Designing a minibinder for the epsilon subunit of CO dehydrogenase/acetyl-CoA synthase

The surface this binder covers is made of helices and neighbouring loops, with aromatic side chains set among polar and charged ones. It belongs to the epsilon subunit of an archaeal CO dehydrogenase/acetyl-CoA synthase complex. The binder, a miniprotein of 93 residues, meets it mainly through its third and fourth helices.

Target sequence: MVMRPVPWQTGEICGPDSAKSLNKATQLKRDFTKAKSPLLIVGSDAVGMTHGKGDMIDYAIALSEAGKIPVVATGGAIKAFIEKGFEGAKSMGAMELANYLQDESWKGPHGKGPHDLILVYGIPYYMQWTLLSAVMNFGTHLRTISLGRYYQPHADWSFPNMKEKQWHEILDEILESLGGGK

Starting binder: HLSSEEIEESYEKLYTALMNGDEDEFLKNIGRILKAFNLPLSEEEIRNEFQQLFEQLKEFLKEDPGAIKKKMFISDMKQFIKLLVQMYKKRNQ

Modelled complex:
Amino acid sequence: MVMRPVPWQTGEICGPDSAKSLNKATQLKRDFTKAKSPLLIVGSDAVGMTHGKGDMIDYAIALSEAGKIPVVATGGAIKAFIEKGFEGAKSMGAMELANYLQDESWKGPHGKGPHDLILVYGIPYYMQWTLLSAVMNFGTHLRTISLGRYYQPHADWSFPNMKEKQWHEILDEILESLGGGK
Amino acid sequence: HLSSEEIEESYEKLYTALMNGDEDEFLKNIGRILKAFNLPLSEEEIRNEFQQLFEQLKEFLKEDPGAIKKKMFISDMKQFIKLLVQMYKKRNQ
Repeated sequence: MVMRPVPWQTGEICGPDSAKSLNKATQLKRDFTKAKSPLLIVGSDAVGMTHGKGDMIDYAIALSEAGKIPVVATGGAIKAFIEKGFEGAKSMGAMELANYLQDESWKGPHGKGPHDLILVYGIPYYMQWTLLSAVMNFGTHLRTISLGRYYQPHADWSFPNMKEKQWHEILDEILESLGGGK
Repeated sequence: HLSSEEIEESYEKLYTALMNGDEDEFLKNIGRILKAFNLPLSEEEIRNEFQQLFEQLKEFLKEDPGAIKKKMFISDMKQFIKLLVQMYKKRNQ
């Protein structure tokens, strides 16, 4: 009998997994078309991170409105949504989210679940890594797209490390694909 | 097992290893901390999972050398480890 490693070693934290490299918005068409209940998770690093004439909180609002995607804010990001007049965001901690995302029956803080597609950015890098790792290992009912500028290996889709201009251009293409940015 | 003081020293060594670009020391101290919480990963498993974290943190430092402050890094790494331990304990219930 082959000795098994501890439970979380058996693929929960196995070797460098490779997210599919996201280089064009059209690569996400199938995921957006098939998603029944997407969820957007936005962390505090999005506050004041320039994008267009605003910041990445403005991008989250636009994405949410275009795709009818409920928003969860982590850390102190909820205040920025409120200050911009967006009332639809709900606040949750990253650890709380990681626990709830593992539960296939979780309806989300808006009651619009169970969710099937997670879009995420703006959480500090290592915390976003941990959230995505938890989903990869324990939330296998979910597909994940990391919209952050830096590569996240445990997402299903991730940008490679990108220059800021290239990153913004693709984010705009993704928003346009959902009917936003007009 | 490591005392509270020895665990704290291991977190400080993570920061020092990152700032020195010392991958081996970084991975070694990750392993020590995880072992102290009863998550003994093999050297290969630690490298496979955390080598990319190290490389991405280095990439962030190249773009902004002042971006990673010691106190914040250690606090954030402690939260990271707590999340990992919590997920493992939940799986064993």

Nothing here is measured: every structure and every effect on binding is a computed prediction. Each round makes one or more swaps in the baseline, meaning the best design so far, and is judged against it.

1. Does F60I make the binder stick better to the target? Result: Yes, it improves predicted binding. In the binder's third helix, Phe60 rests against the target's Tyr150. Isoleucine keeps that contact and also reaches target Tyr125. The binder settles into a different position, where its Lys90 meets target Phe138. A compact, branched side chain may fit beside the tyrosines more easily than another ring does, although the repositioning could contribute too. F60I joins the baseline.

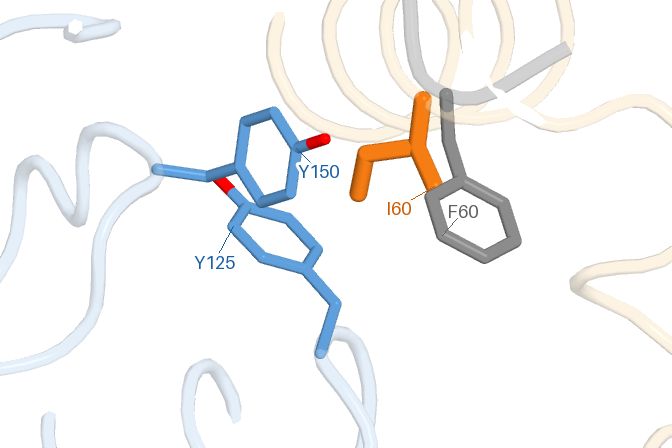
F60I beside target Tyr125 and Tyr150, with the old side chain in gray, the new one in orange and target residues in blue. In every panel, a dashed line is a polar contact in that particular model; the text goes by what most predictions agree on, which may be fewer bonds.

2. Compared with the baseline, does the L83I version have improved binding? Result: No, predicted binding declines sharply. Leu83, in the binder's fourth helix, lies against target Ala98 and Thr130. With isoleucine, the binder cannot be placed reliably, so there are no new contacts to inspect. The two residues are equal in size, but isoleucine branches closer to the backbone, which suggests a problem of shape in these surroundings. The baseline is unchanged.

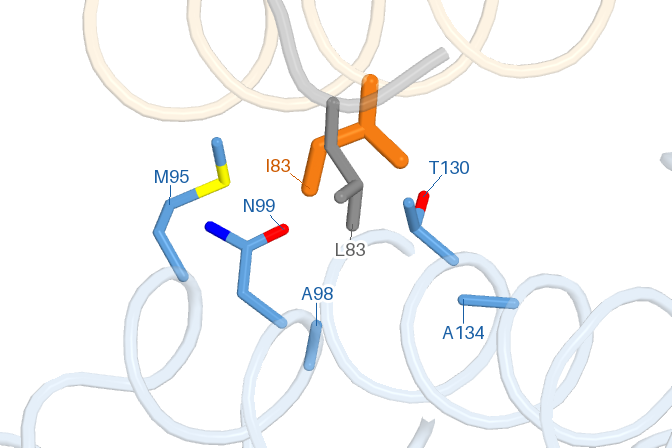
L83I with target Met95, Ala98, Asn99, Thr130 and Ala134.

3. Does R91M improve binding to the target? Result: No, it makes modelled binding much worse. Arg91, near the end of the binder's fourth helix, leans on target Phe138, while the methionine variant yields no trustworthy arrangement of the complex. Methionine is long and flexible but lacks arginine's charge and hydrogen-bond donors, so a greasy contact alone may be too little here. The swap is dropped.

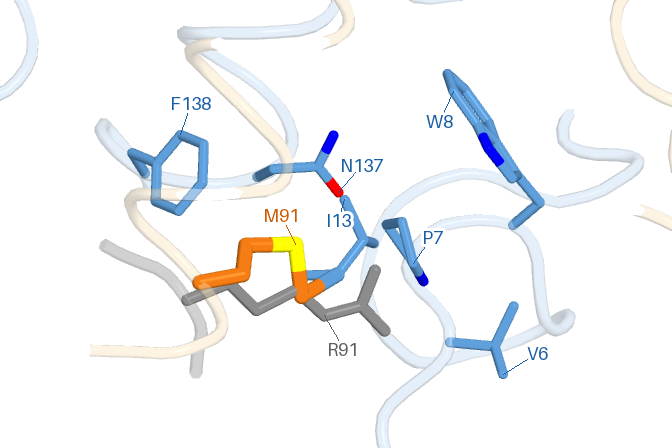
R91M among target Val6, Pro7, Trp8, Ile13, Asn137 and Phe138.

4. Would Q79I be a gain or a loss for binding? Result: A large predicted loss. Gln79 in the binder's fourth helix touches target Met95. Isoleucine might seem a natural partner for methionine, yet the binder's placement becomes uncertain. This position may prefer a polar side chain, or may have no room for branching near the backbone, but no contacts are available to decide. The baseline stands.

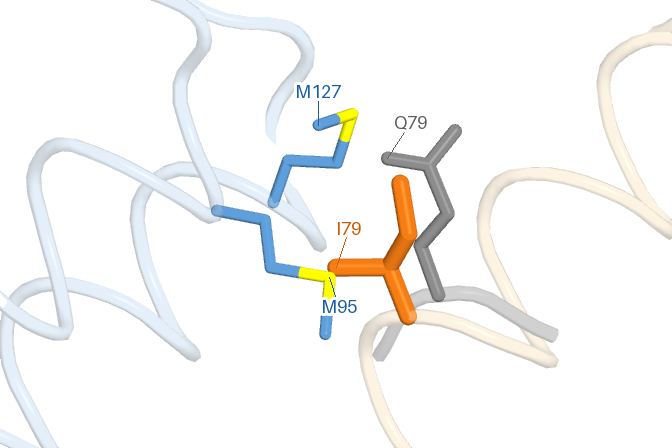
Q79I next to target Met95 and Met127.

5. Imagine a binder that differs from the baseline only by D64E. How would its affinity compare? Result: Its computed affinity is much higher. Asp64 sits in the loop after the binder's third helix and has no lasting contact with the target. Glutamate forms a salt bridge with target Arg149 and a hydrogen bond to target Tyr150, while the binder's Glu63 gains a salt bridge with target Lys163. Since the charge is unchanged, the likely benefit is reach: one extra methylene brings the carboxylate to its partners. D64E is carried forward.

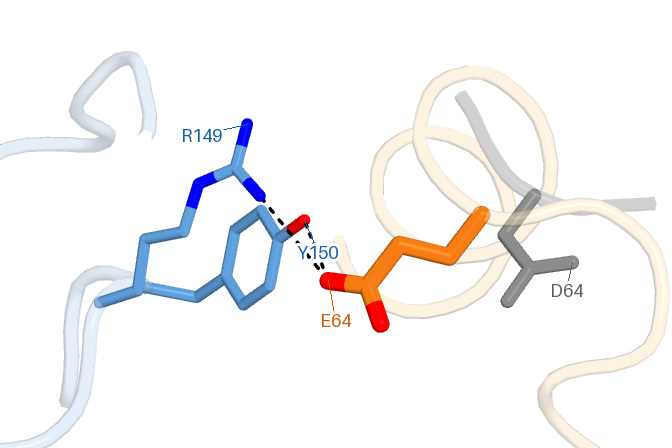
D64E with target Arg149 and Tyr150.

6. Does Q52E help the binder hold the target? Result: No, it makes predicted binding far worse. Gln52 in the binder's third helix touches target Trp8, whereas glutamate finds no stable partner. The binder moves, its Phe50 and Leu53 lose their respective contacts with target Trp129 and Tyr126, and its Gln56 loses a hydrogen bond to target Asn161. The swap hardly alters shape, so the cost plausibly comes from bringing a negative charge to a largely aromatic patch. Gln52 stays.

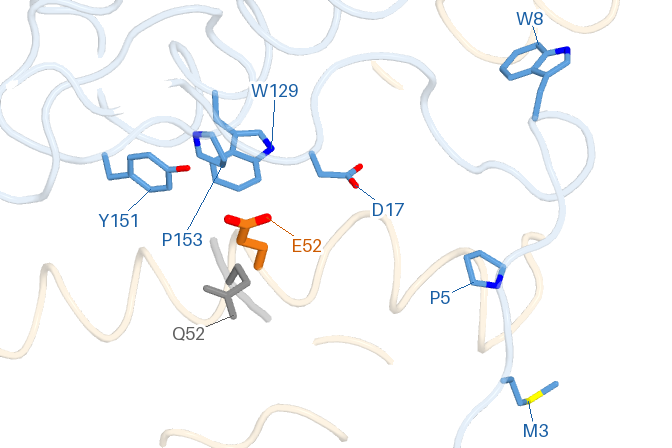
Q52E amid target residues including Trp8, Asp17, Trp129, Tyr151 and Pro153.

7. Now that the baseline carries Glu64, does the L83I version bind better? Result: No, modelled binding declines steeply. This time there is a complex to examine. The binder's Leu83 touches target Ala98 and Thr130; isoleucine keeps Thr130 but trades Ala98 for Met95 and Met127. Finding new neighbours is evidently no guarantee of a better fit, and leaving Ala98 may be part of the cost. The swap is set aside.

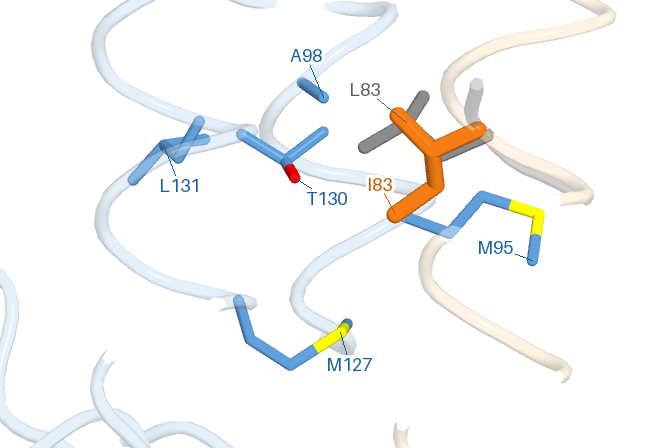
L83I with target Met95, Ala98, Met127, Thr130 and Leu131.

8. Does E55R improve binding? Result: No, it is predicted to be roughly neutral. Position 55 lies in the binder's third helix, and neither glutamate nor arginine engages the target consistently, which probably explains why reversing the charge matters so little. Elsewhere, binder Met87 parts from target Ser133 and binder Arg91 loses its hydrogen bond to target Asn137, at no clear net cost. The baseline keeps Glu55.

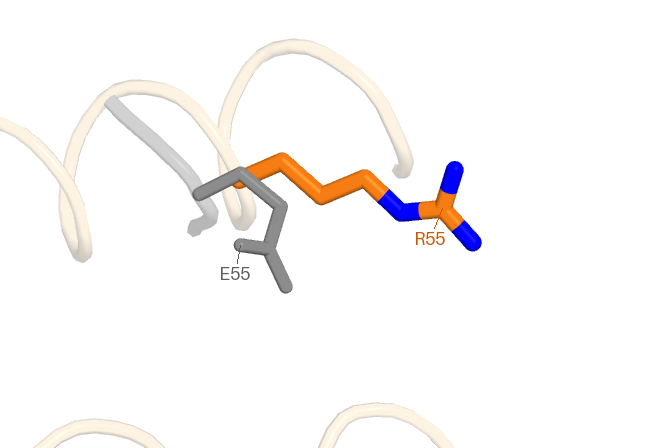
E55R, with no target residue near enough to be drawn.

9. Would R91L be a gain or a loss? Result: A heavy loss in computed binding. In the current baseline, the binder's Arg91 lies against target Glu12, Ile13 and Phe138 and hydrogen-bonds to Asn137. Leucine retains only Phe138. The binder also changes position, and its Phe50 comes away from target Trp129. As with methionine, the inference is that a hydrophobic side chain cannot replace arginine's long reach and charged tip. Arg91 is retained.

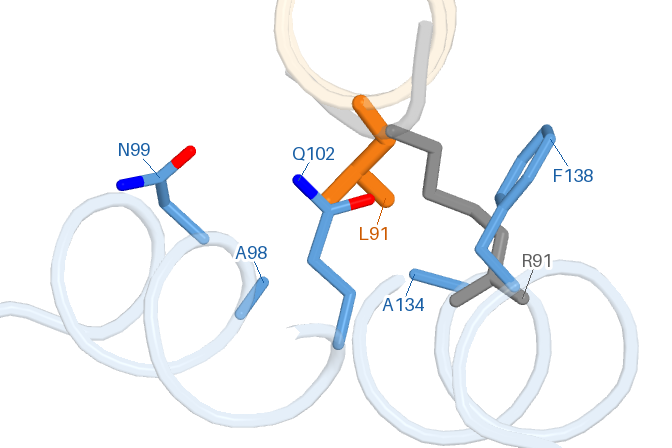
R91L near target Gln102, Ala134 and Phe138, with the old binder laid onto the new pose.

10. Suppose the only change to the baseline is Q56N. How would affinity compare? Result: Expected affinity is far lower. Gln56 in the binder's third helix rests on target Tyr125 and hydrogen-bonds to target Asn161. Asparagine still touches Tyr125, but now hydrogen-bonds to that tyrosine instead. It offers the same amide on a side chain one carbon shorter, apparently too short to reach Asn161, and the substitute bond does not seem to compensate. The swap is rejected.

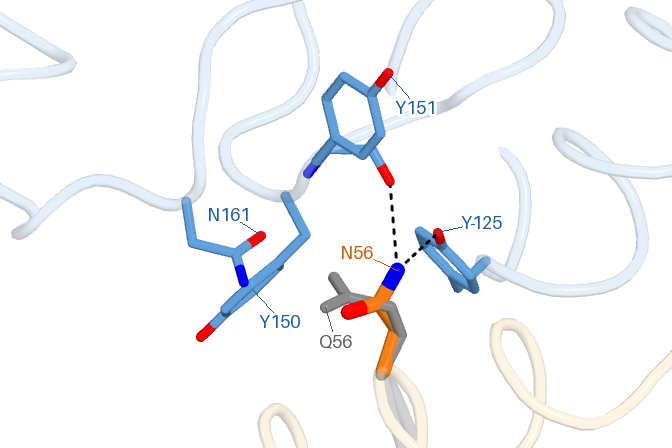
Q56N with target Tyr125, Tyr150, Tyr151 and Asn161.

11. Do D76L and K90T together make the binder stick better? Result: No, they make predicted binding much worse. Both sit in the binder's fourth helix. Asp76 touches and hydrogen-bonds to target Tyr126, while Lys90 hydrogen-bonds to target Gln102 and lies along target Phe138. The variant has no dependable bound position. Leucine's side chain cannot hydrogen-bond and threonine is much shorter than lysine, so either swap, or both, could be responsible. Neither is kept.

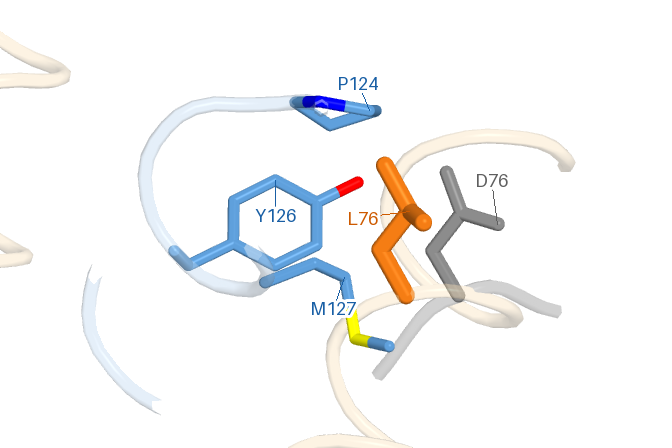
D76L near target Pro124, Tyr126 and Met127, with the variant laid onto the earlier design's pose.

12. Set against the baseline, has the R91E version improved binding? Result: No, predicted binding falls a long way. The binder's Arg91 contacts target Glu12, Ile13, Asn137 and Phe138, and with glutamate the complex can no longer be modelled with confidence. Repulsion from Glu12 is plausible. However, uncharged methionine and leucine also fare badly here, so the simpler reading is that arginine supplies something all of them lack. The baseline is unchanged.

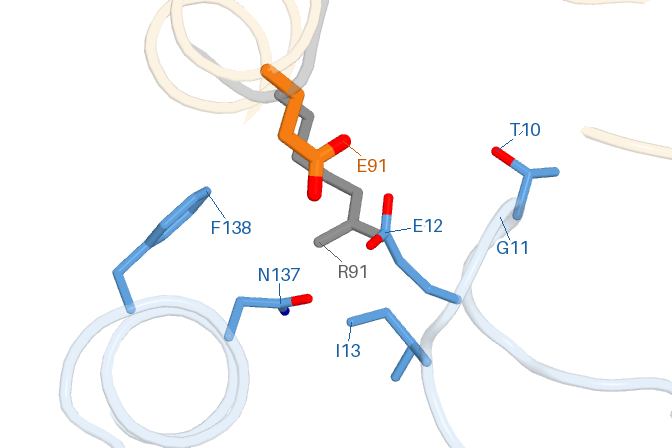
R91E near target Glu12, Ile13, Asn137 and Phe138, with the variant superimposed on the earlier design's pose.

13. Would Q79D combined with L83I be a gain or a loss? Result: A gain in predicted binding. In the binder's fourth helix, Gln79 lies against target Met95 and Met127, which the shorter aspartate only grazes. One turn along, Ile83 keeps leucine's contacts with target Ala98 and Thr130 and adds Ala94 and Met95. The binder's Tyr88 also meets target Trp8. L83I alone does badly on this same baseline in round 7, so its effect depends on its neighbour. Perhaps a smaller residue at 79 lets isoleucine settle without leaving Ala98. What Q79D would do alone is unknown, and both swaps enter the baseline.

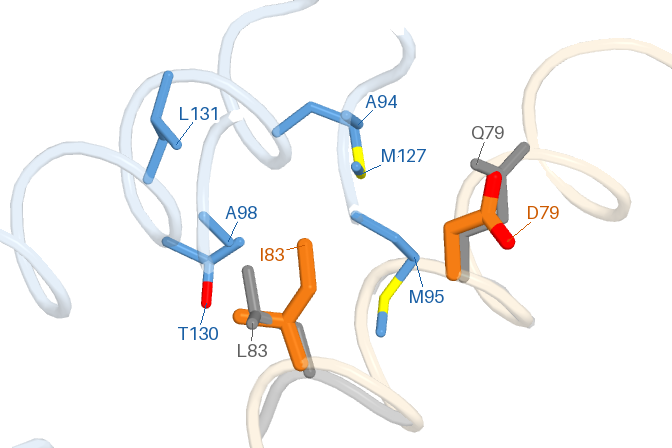
Q79D and L83I with target Ala94, Met95, Ala98, Met127, Thr130 and Leu131.

14. Picture the baseline with both Q52E and M87I. How would its affinity compare? Result: Modelled affinity is much lower. The binder's Gln52 now touches target Pro16, whereas glutamate lies against target Trp129. In the fourth helix, binder Met87 spans target Ser133, Ala134 and Phe138, and isoleucine gives up Ser133. The binder is displaced, its Glu64 no longer rests against target Tyr150, and its Tyr88 leaves target Trp8. Round 6 makes Q52E a suspect, but the share due to M87I cannot be separated. Both are dropped.

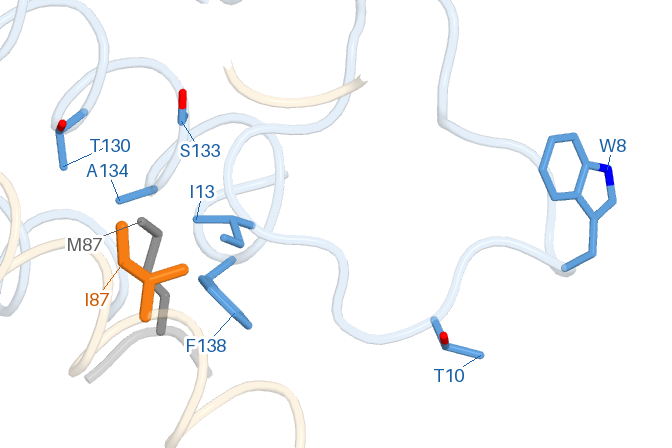
M87I among target residues including Trp8, Ser133, Ala134 and Phe138.

15. Does the pair Q56H and M87I improve binding? Result: No, it makes computed binding far worse. Histidine at binder position 56 touches target Tyr125 and Tyr150 but lacks glutamine's hydrogen bond to Asn161. Binder Ile87 keeps methionine's partners and adds target Asn137. The binder sits differently, with its Glu49 losing target Trp8 and its Leu57 and Ile60 losing target Tyr125. These losses cluster in the third helix, which hints at Q56H without isolating it. The baseline stands.

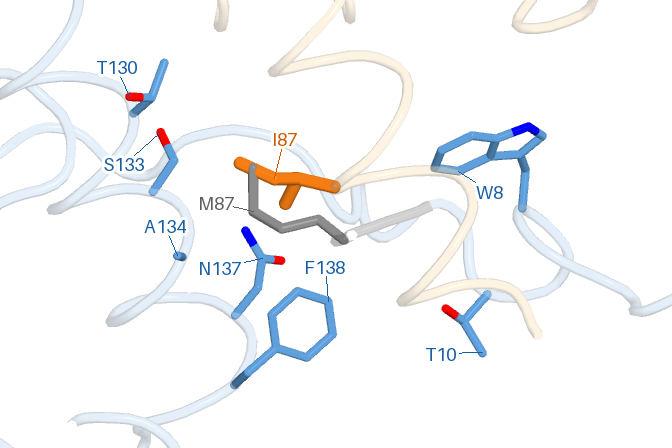
M87I with nearby target residues including Ser133, Ala134, Asn137 and Phe138.

16. Do Q52E and Q56H together give the binder a better grip? Result: No, predicted binding is much weaker. Binder position 52 exchanges its contact with target Pro16 for a faint brush with Pro153, and His56 stays on target Tyr125 without the bond to Asn161. Binder Glu49 moves from target Trp8 to Ile13, and binder Leu57 gains target Tyr126. Farther along, the binder's Glu63 loses its salt bridge to target Lys163 and its Glu64 loses the hydrogen bond to target Tyr150. The lost polar links may outweigh the new packing, though neither swap can be blamed alone. Neither is adopted.

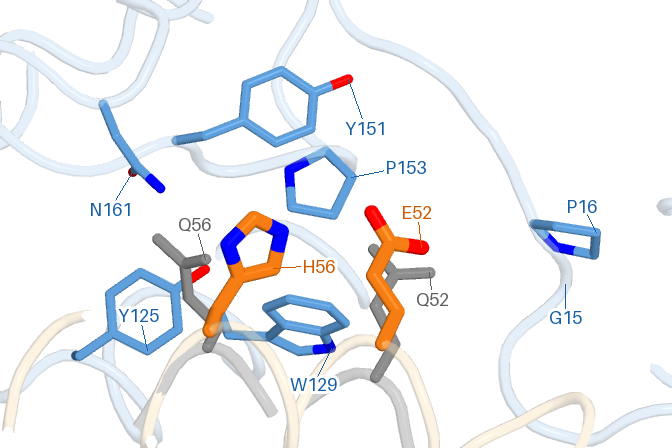
Q52E and Q56H with target residues including Pro16, Tyr125, Trp129, Pro153 and Asn161.

The best design overall comes from round 13. It carries F60I, D64E, Q79D and L83I, has a confidently modelled interface, and is predicted to bind far better than the starting binder.

Final binder: HLSSEEIEESYEKLYTALMNGDEDEFLKNIGRILKAFNLPLSEEEIRNEFQQLFEQLKEILKEEPGAIKKKMFISDMKDFIKILVQMYKKRNQ

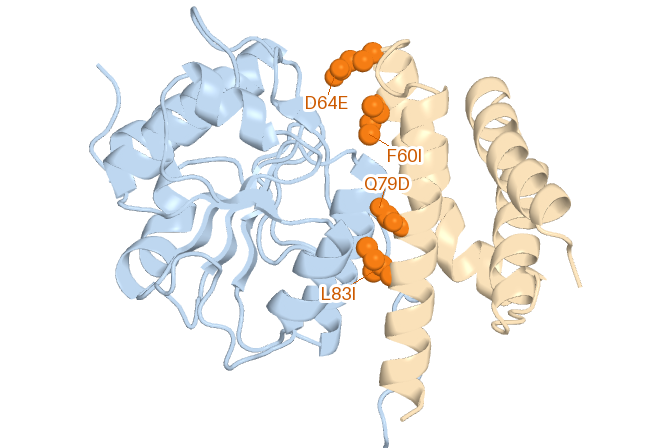
The whole final complex, with the target in pale blue, the binder in pale orange and the side chains that differ from the start as orange spheres.

Along the binder's third helix, the predictions favour hydrophobic side chains against the target's aromatic patch of Tyr125, Tyr126, Trp129 and Tyr150. Binder Phe50, Leu53, Leu57 and Ile60 fill this role, with isoleucine preferred to phenylalanine at 60. They also favour glutamine at 52, and at 56, where it reaches target Asn161. At the helix end and in the following loop, glutamates at 63 and 64 together engage target Arg149, Tyr150 and Lys163; aspartate at 64 appears too short.

In the fourth helix, the favoured design sets hydrophobic Phe80, Ile83 and Met87 against the target's helices, with Ile83 accompanied by Asp79. Binder Asp76, Lys90 and Arg91 flank them, hydrogen-bonding to target Tyr126, Gln102 and Asn137 respectively.

The predictions argue against glutamate at 52, asparagine at 56, isoleucine at 79, isoleucine at 83 without Asp79, and methionine, leucine or glutamate at 91. Q56H, M87I, D76L and K90T appear only in losing pairs, so they call for caution, although their individual effects remain unknown.